Side-chain requirements of a minibinder for an Archangium DUF3224 protein

The target was a DUF3224 domain-containing protein from Archangium, possibly a single domain of it, and the binder was a 92-residue minibinder. Every structure and binding outcome described here came from computation rather than experiment.

Target sequence: METTREVKAVFSISGWDEQPYAETDGVKLAKARYTKSYRGDLEGASVTESLMVYCTEGSATFVELERFEGRVLGRSGSFVIHSEGEYRAGFADSRGHIVPGTGTGELRTLTGETPYRAGHAPEHPVVFRLAFT

Starting binder: GKKRVKYEMKVKVKDEEELKKALKKFREKLEEKLKKRGLDKNPKILKRVRQFFRQAYTQYFMTQTGKELELKLKFEIISDEEIKFFLTKKQD

Backbone model:
């Protein structure tokens, strides 16, 4: 049993593809798919599927599933992150957690959270709070 | 009834400054078409226009790549009471 520890990485995003699928009275629904490349304490890549609502006042709300594959602190495997959040005033605030039961390989017992705030930038520092139970 | 008016533009933008320029061009064309149709002071139309431009900034900044983005911007004046906007974005 390990205590929760902070794990630091930087990611960049590529391959963003976003398609609107509905609009009613200015409220827009869209879906997106994109890839992250991680370096640091996480080394690997992920693919994210995202659903988003763009509100008439300029805010947005989103939910995402991200599947990471690679290494975490040198342990190989994969896992899924469930995230949700809001965009307002230039920043996205996200709250993510590792979905229980999705860890594979050396990451089978991985748990954790990844709350973050992100702006528009080519690279994003991120801190995960992780444990291997 | 009156003829539907459509316009679209496709542009690559690398930052907020280029986004502002692209949106300005799109707005100028929109204002031209609204004035020709007698809708440039219609409150319902103007409300939807303000909503679109606010949302366009949000859609751009939620793309967290920080890289050049291809935008397709479109409007369609459907009637004296209805305008639709469309924005797609893609980054390779």
């Amino acid at each position: 049993m390990e205590t929760t520890r902070e794990v630091k990485a930087v990611f960049s995003i590529s391959g963003w593809d976003e398609q609107p699928y509905a609009e009613t009275d200015g409220v827009k629904l869209a879906k997106a798919r994109y890839t992250k490349s991680y370096r640091g304490d996480l080394e690997g890549a992920s693919v994210t599927e995202s659903l988003m609502v763009y509100c008439t006042e300029g805010s947005a709300t989103f939910v995402e599933l991200e599947r990471f594959e690679g290494r975490v602190l040198g342990r190989s495997g994969s896992f899924v992150i469930h995230s949700e959040g809001e965009y307002r005033a230039g920043f996205a605030d996200s709250r993510g957690h590792i979905v229980p039961g999705t860890g594979t390989g050396e990451l089978r017992t991985l748990t954790g959270e990844t709350p973050y705030r992100a702006g528009h930038a080519p690279e994003h520092p991120v801190v995960f709070r992780l444990a291997f139970t | 009834g009156k003829k539907r008016v459509k316009y679209e533009m496709k542009v690559k933008v690398k930052d907020e400054e280029e986004l502002k320029k692209a949106l300005k061009k799109f707005r100028e064309k929109l204002e031209e078409k609204l004035k020709k149709r007698g809708l440039d002071k219609n409150p319902k139309i103007l409300k939807r226009v303000r909503q679109f431009f606010r949302q366009a900034y949000t859609q751009y900044f939620m793309t967290q790549t920080g890289k050049e983005l291809e935008l397709k911007l479109k409007f369609e004046i459907i009637s004296d009471e209805e305008i639709k906007f469309f924005l797609t974005k893609k980054q390779d």

The site comprised strands and loops of the target, with the aromatic residues Trp16, Tyr54, Tyr87 and His120 and the acidic Glu18 and Glu23. The binder met it with its second helix, the following loop, and its third strand and tail. Each trial was compared with the working design, the best obtained up to that point.

The first trial combined L30V, K33E, T63S and F86S. Binder Leu30 and Lys33 had no lasting target contact, Thr63 touched the target's Trp16 and His120, and Phe86 rested on its Pro20. The variant's predicted affinity stayed level with the working design, which was retained. Ser63 kept only the Trp16 contact and Ser86 left Pro20, suggesting that the aromatic ring contributed little.

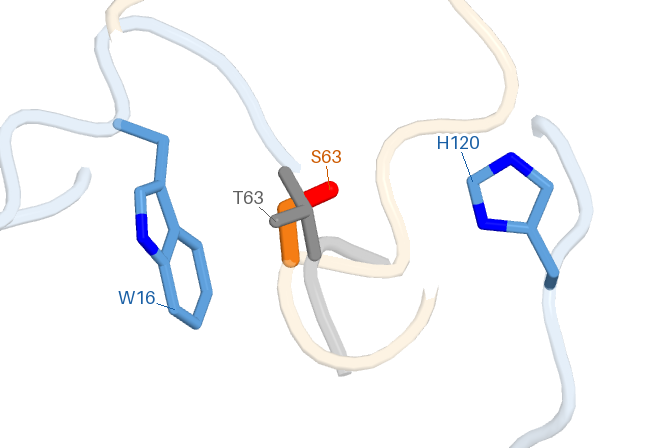
T63S beside target Trp16 and His120, with the old side chain gray, the new one orange and target residues blue. In every panel, a dashed line is a polar contact in that particular model; a bond that most other predictions lack is treated as absent in the text.

F86D alone replaced that same ring over target Pro20. The edit had a neutral influence on predicted binding and was set aside. Aspartate only grazed the proline, again implying little need for a large hydrophobic group.

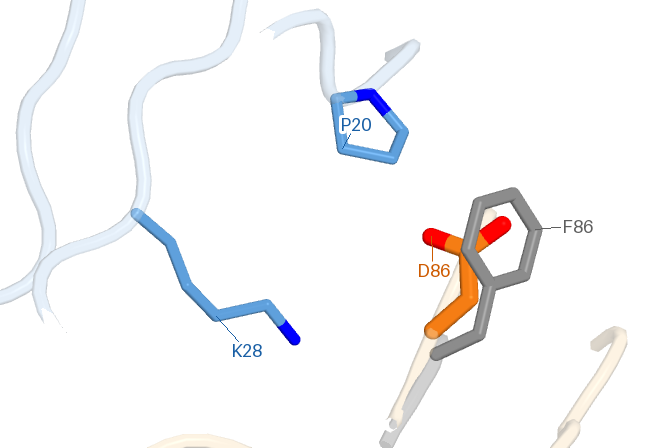
F86D with target Pro20 and Lys28.

Next came R54K, at a binder arginine lying against target Glu57 and Gly58. It did not change modelled binding and was not kept. Lysine, also long and positive, preserved both contacts.

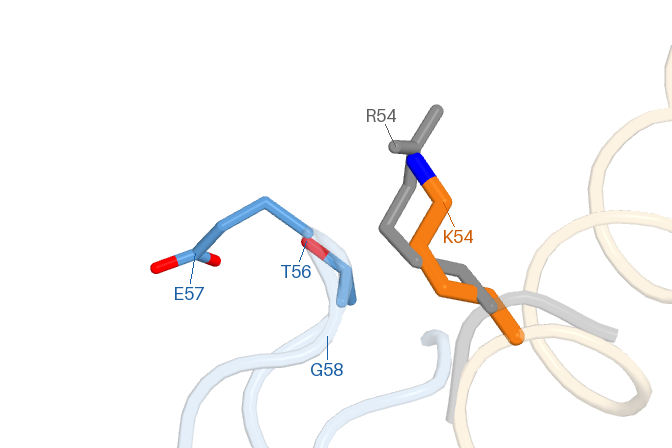
R54K with target Thr56, Glu57 and Gly58.

R48T, F52Y, T63N and G66E were tried together. Binder Arg48 formed a salt bridge with target Glu23, Phe52 skimmed Lys28, Thr63 met Trp16 and His120, and Gly66 shared a backbone hydrogen bond with Ala121. Predicted affinity sank far below the working design, and the set was discarded. No reliable binding arrangement emerged. Losing the salt bridge or the flexible glycine might have been responsible, but neither was tested alone.

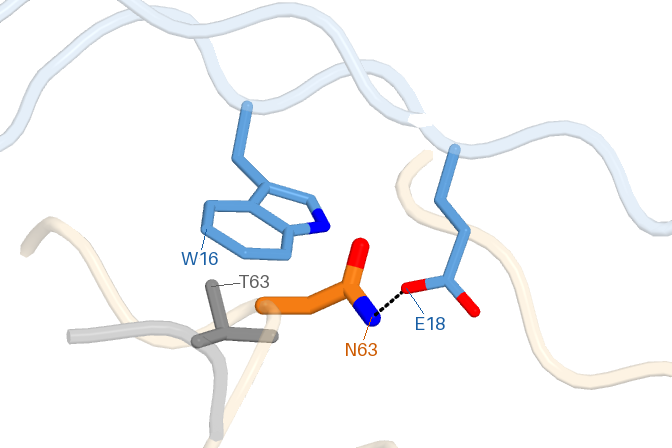
T63N with target Trp16 and Glu18.

F52L shrank the binder phenylalanine that skimmed target Lys28. Its computed influence on binding was neutral, and it was left out. Leucine brushed Glu23 and Lys28, as suited a seemingly peripheral position.

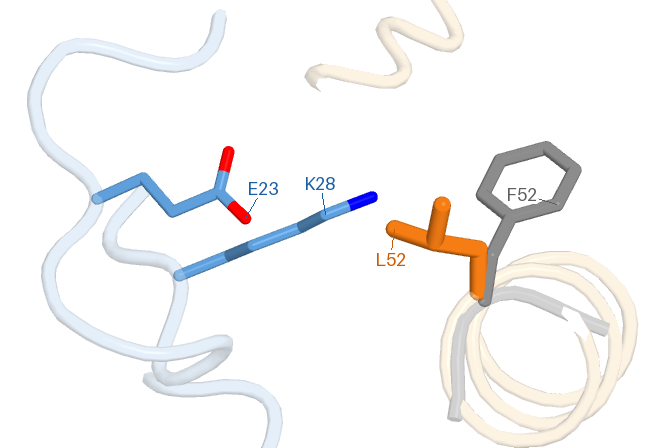
F52L with target Glu23 and Lys28.

The next trial joined F61H, Q64T, F86D and T88S. Binder Phe61 lay against target Tyr87 and His120, Gln64 hydrogen-bonded through its backbone to His124, and Phe86 and Thr88 flanked Pro20. The combination helped predicted binding and became the working design. His61 kept both ring contacts and added a backbone hydrogen bond to target His120, Thr64 bonded to the Ala121 backbone, Asp86 stayed on Pro20, and Ser88 reached Gln19. Since F86D alone had been neutral, the gain probably involved the other edits, though none was isolated.

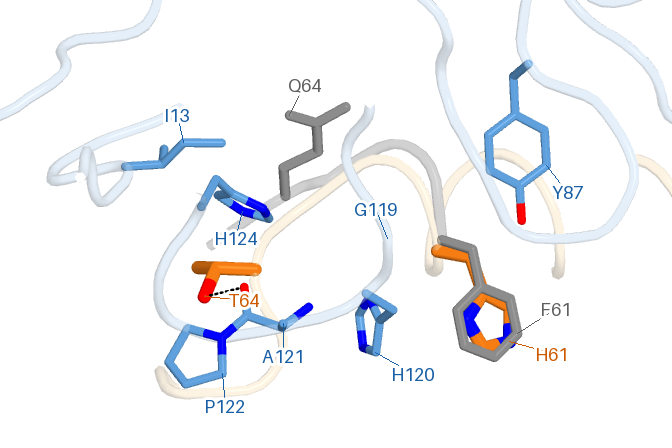
Q64T and F61H with target residues including Tyr87, His120, Ala121 and His124.

K89L removed a binder lysine that touched target Trp16 and held Glu18 by both a salt bridge and a backbone hydrogen bond. Predicted affinity rose above the working design, and the edit was carried forward. Leucine kept the backbone bond and lay against Glu18, while binder Met62 gained contact with target Phe62 and binder Thr65 regained Trp16. An exposed salt bridge often yields little, and the shorter nonpolar side chain may have let the interface settle better.

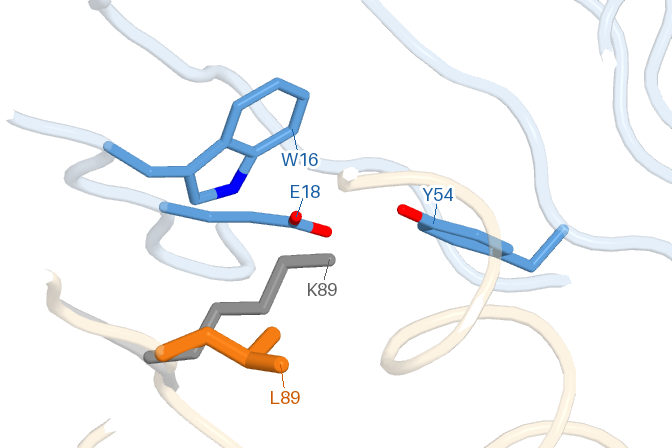
K89L with target Trp16, Glu18 and Tyr54.

T58P, H61Y, T63S and T64Q followed. Binder Thr58 sat among target Tyr54, Gly58 and Tyr87, hydrogen-bonding to the glycine's backbone. His61 met the target's Tyr87 and His120, Thr63 its Trp16, and Thr64 its Ala118, Gly119 and His124. The set disfavored modelled binding and was dropped. Tyr61, Ser63 and Gln64 all remained engaged, but Pro58 lost the hydrogen bond and the Tyr54 contact. Proline also strains helices, making it a plausible, unproven cause.

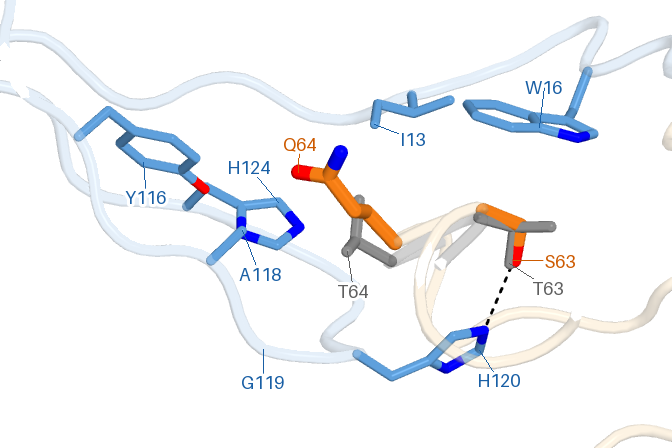
T64Q and T63S with target residues including Trp16, Ala118, His120 and His124.

Another trial grouped Q51S, T64L, G66H and Q91N. Binder Gln51 touched target Thr56, Thr64 and Gly66 followed the target's Ala118 to His124 stretch, and Gln91 gripped its Ser14 to Trp16. Predicted binding did not change, and the working design stood. Ser51 kept its contact, Leu64 and Asn91 retained backbone bonds, and His66 spread over target His120 to Pro122. These gains may have offset the hydrogen bonds to His120 lost by binder residues 60, 61 and 66.

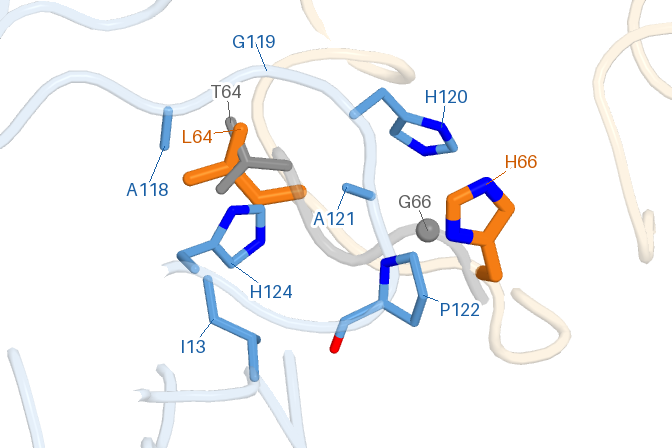
T64L and G66H with target residues including Ala118, His120, Pro122 and His124.

T63S was then tested alone, at the binder threonine resting on target Trp16. Computed affinity rose, and the variant became the working design. Serine kept Trp16 and hydrogen-bonded to target His120, whose backbone-mediated bond with the binder shifted from His61 to Tyr60. Removing a methyl group may have eased the fit, although the edit had brought no net gain within earlier combinations.

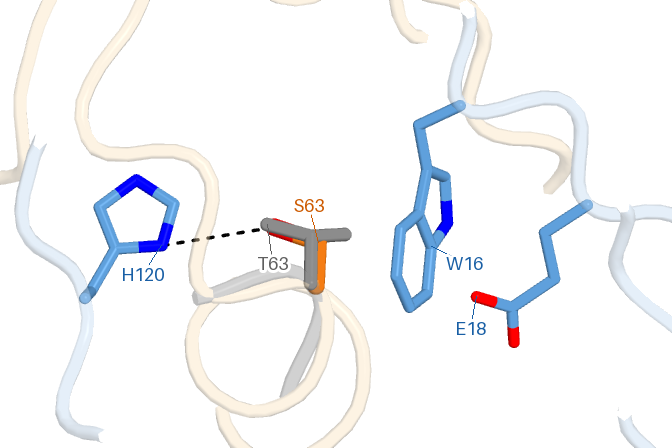
T63S with target Trp16, Glu18 and His120.

Y60R, T65A, D86V and L87I came next. Binder Tyr60 lay against and hydrogen-bonded to target His120, Thr65 touched Ile13 and Trp16, and Asp86 and Leu87 bordered Pro20. The edits strongly disfavored predicted binding and were rejected. The complex could not be modelled with confidence. Because position 86 had tolerated varied residues, losing the tyrosine ring or trimming Thr65 seemed likelier explanations.

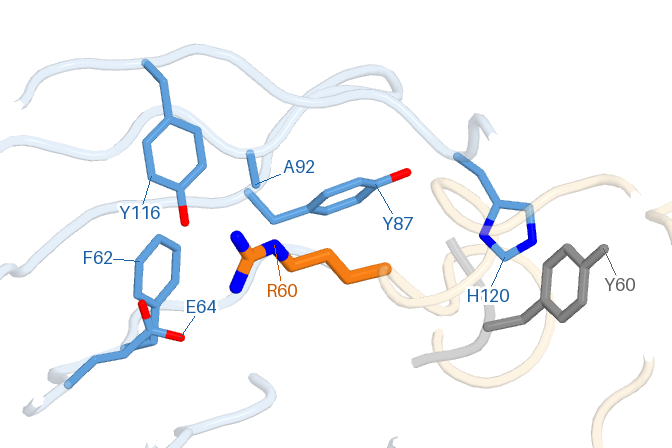
Y60R, laid onto the earlier design's pose, with target residues including Phe62, Tyr87 and His120.

R54Q, K67T, L89E and D92N were applied together. Binder Arg54 ran along target Thr56 to Gly58, Lys67 hydrogen-bonded to the Ile13 backbone, Leu89 paired with Glu18, and Asp92 grazed Gly15. They greatly hurt modelled binding and were not adopted. Gln54 bonded to the backbone of target Glu57, but Thr67 and Asn92 lost contact, and Glu89 placed a negative charge beside Glu18. Repulsion and the lost lysine bond probably contributed.

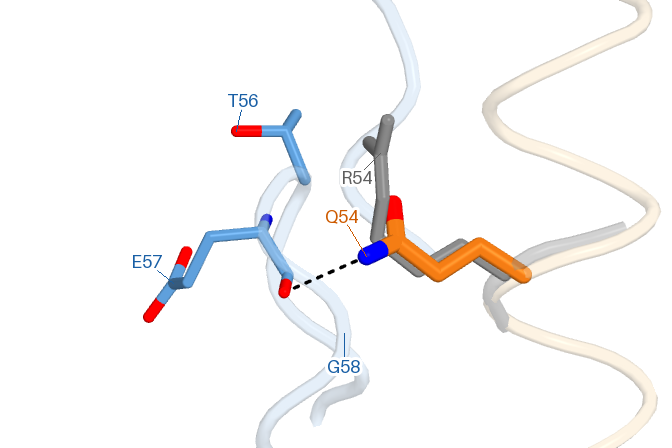
R54Q with target Thr56, Glu57 and Gly58.

A further trial combined R54E, Y60F, S63T and F85Y. Binder Arg54 lay along target Thr56 to Gly58, Tyr60 and Ser63 bonded to His120, and Phe85 skimmed Glu23 and Lys28. Predicted affinity fell far below the working design, which was kept. Glu54 largely withdrew, perhaps repelled by target Glu57, and Phe60 lacked the hydroxyl that had bonded to His120. Tyr85 settled on target Lys28. Thr63 kept both contacts, so serine's earlier advantage was not simply its hydrogen bond.

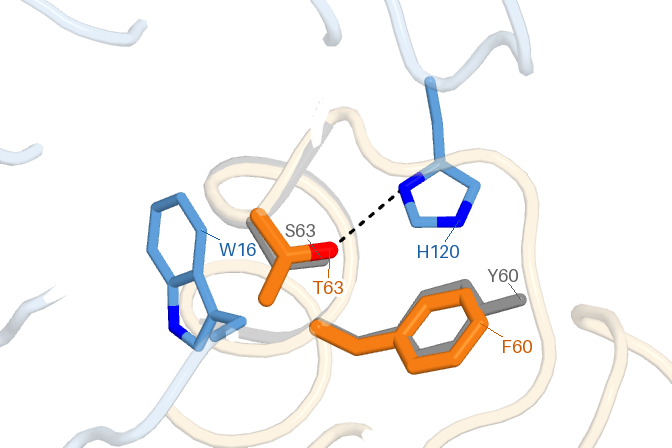
S63T and Y60F with target Trp16 and His120.

F53M changed a binder helix residue with no persistent target contact. Its influence on computed binding was neutral, and it was not retained. Methionine likewise stayed clear of the target.

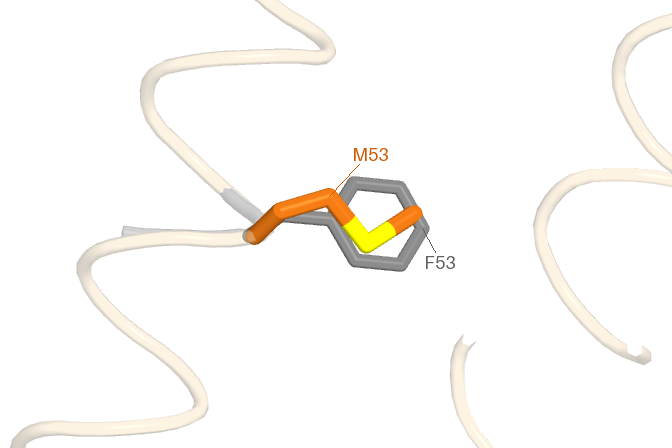
F53M, with no target residue close enough to be drawn.

T58L, D86S, L87I and Q91N formed the next set. Binder Thr58 bonded to target Gly58 beside Tyr54 and Tyr87, Asp86 and Leu87 bordered Pro20, and Gln91 held Ile13 to Trp16. The set sharply hurt predicted binding and was discarded. Leu58 reached target Ser59 but lost the hydrogen bond, Ser86 and Ile87 made only glancing contacts, and Asn91 no longer reached Ile13. Ser86 and Asn91 had appeared in neutral variants, so suspicion fell mainly on Leu58, though Ile87 was not excluded.

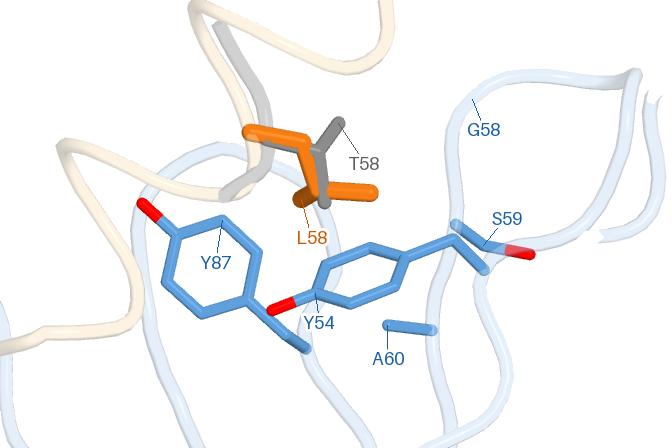
T58L with target residues including Tyr54, Gly58 and Tyr87.

R48M, Q55L, T64V and L87A were also combined. Binder Arg48 paired with target Glu23, Gln55 hydrogen-bonded to the backbones of Gly26, Tyr54 and Cys55, Thr64 followed Ala118 to His124, and Leu87 grazed Pro20. Modelled affinity sank far below the working design, and the edits were dropped. Val64 and Ala87 preserved their contacts, but Met48 lost the salt bridge and Leu55 the hydrogen bonds. Nonpolar replacements probably left those polar target groups without partners.

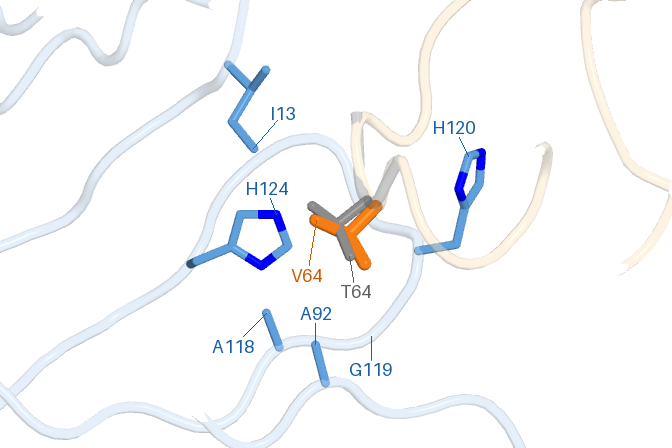
T64V with target residues including Ala118, His120 and His124.

T58F alone replaced the binder threonine bonded to target Gly58 beside Tyr54 and Tyr87. It strongly disfavored predicted binding and was rejected. Phenylalanine added contacts with target Ser59 and Ala60 but lost the hydrogen bond, while binder Arg54 and His61 lost contact with target Glu57 and Tyr87, respectively. Proline and leucine had forfeited the same bond, suggesting that a small hydroxyl-bearing residue mattered more than added surface.

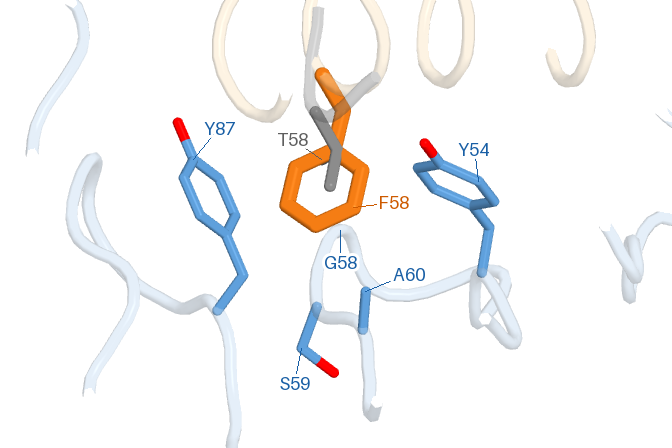
T58F with target Tyr54, Gly58, Ser59, Ala60 and Tyr87.

The best design overall carried F61H, T63S, Q64T, F86D, T88S and K89L. It was predicted to bind far better than the starting binder, with a confidently modelled interface.

Final binder: GKKRVKYEMKVKVKDEEELKKALKKFREKLEEKLKKRGLDKNPKILKRVRQFFRQAYTQYHMSTTGKELELKLKFEIISDEEIKFDLSLKQD

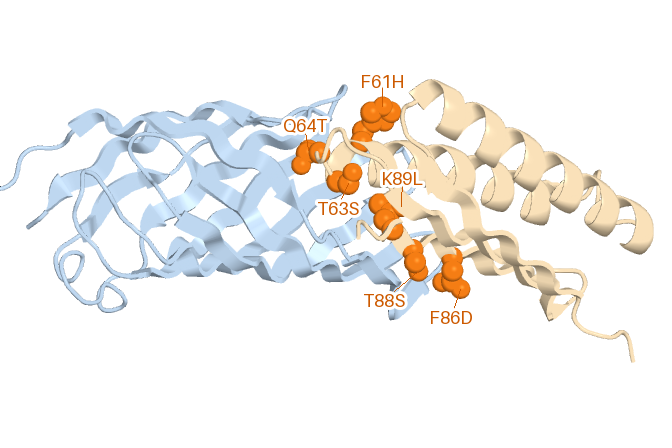
The final complex, with the target pale blue, the binder pale orange and side chains differing from the start as orange spheres.

The predictions favored a binder helix that paired nonpolar contact with well-placed polar groups. Single edits gave the firmest evidence, supporting threonine at binder position 58 for the target's Gly58 backbone, serine at 63 beside Trp16 and His120, and leucine at 89 against Glu18. Binder Met62, never varied, lay among target Met52, Tyr54, Ala60, Phe62 and Tyr87. Combined edits suggested, less certainly, keeping binder Arg48 for target Glu23, a long positive residue at 54, Gln55 for the target's backbone, and Tyr60 for its His120. They also supported binder His61 against target Tyr87, and Thr65 and Lys67 near target Ile13. Binder positions 52, 53 and 86 were tolerant, while 64 and 91 appeared to need mainly their backbone bonds. The predictions argued against bulk or proline at binder position 58, acidic residues at 54 or 89 facing the target's glutamates, and exchanging polar anchors for nonpolar side chains.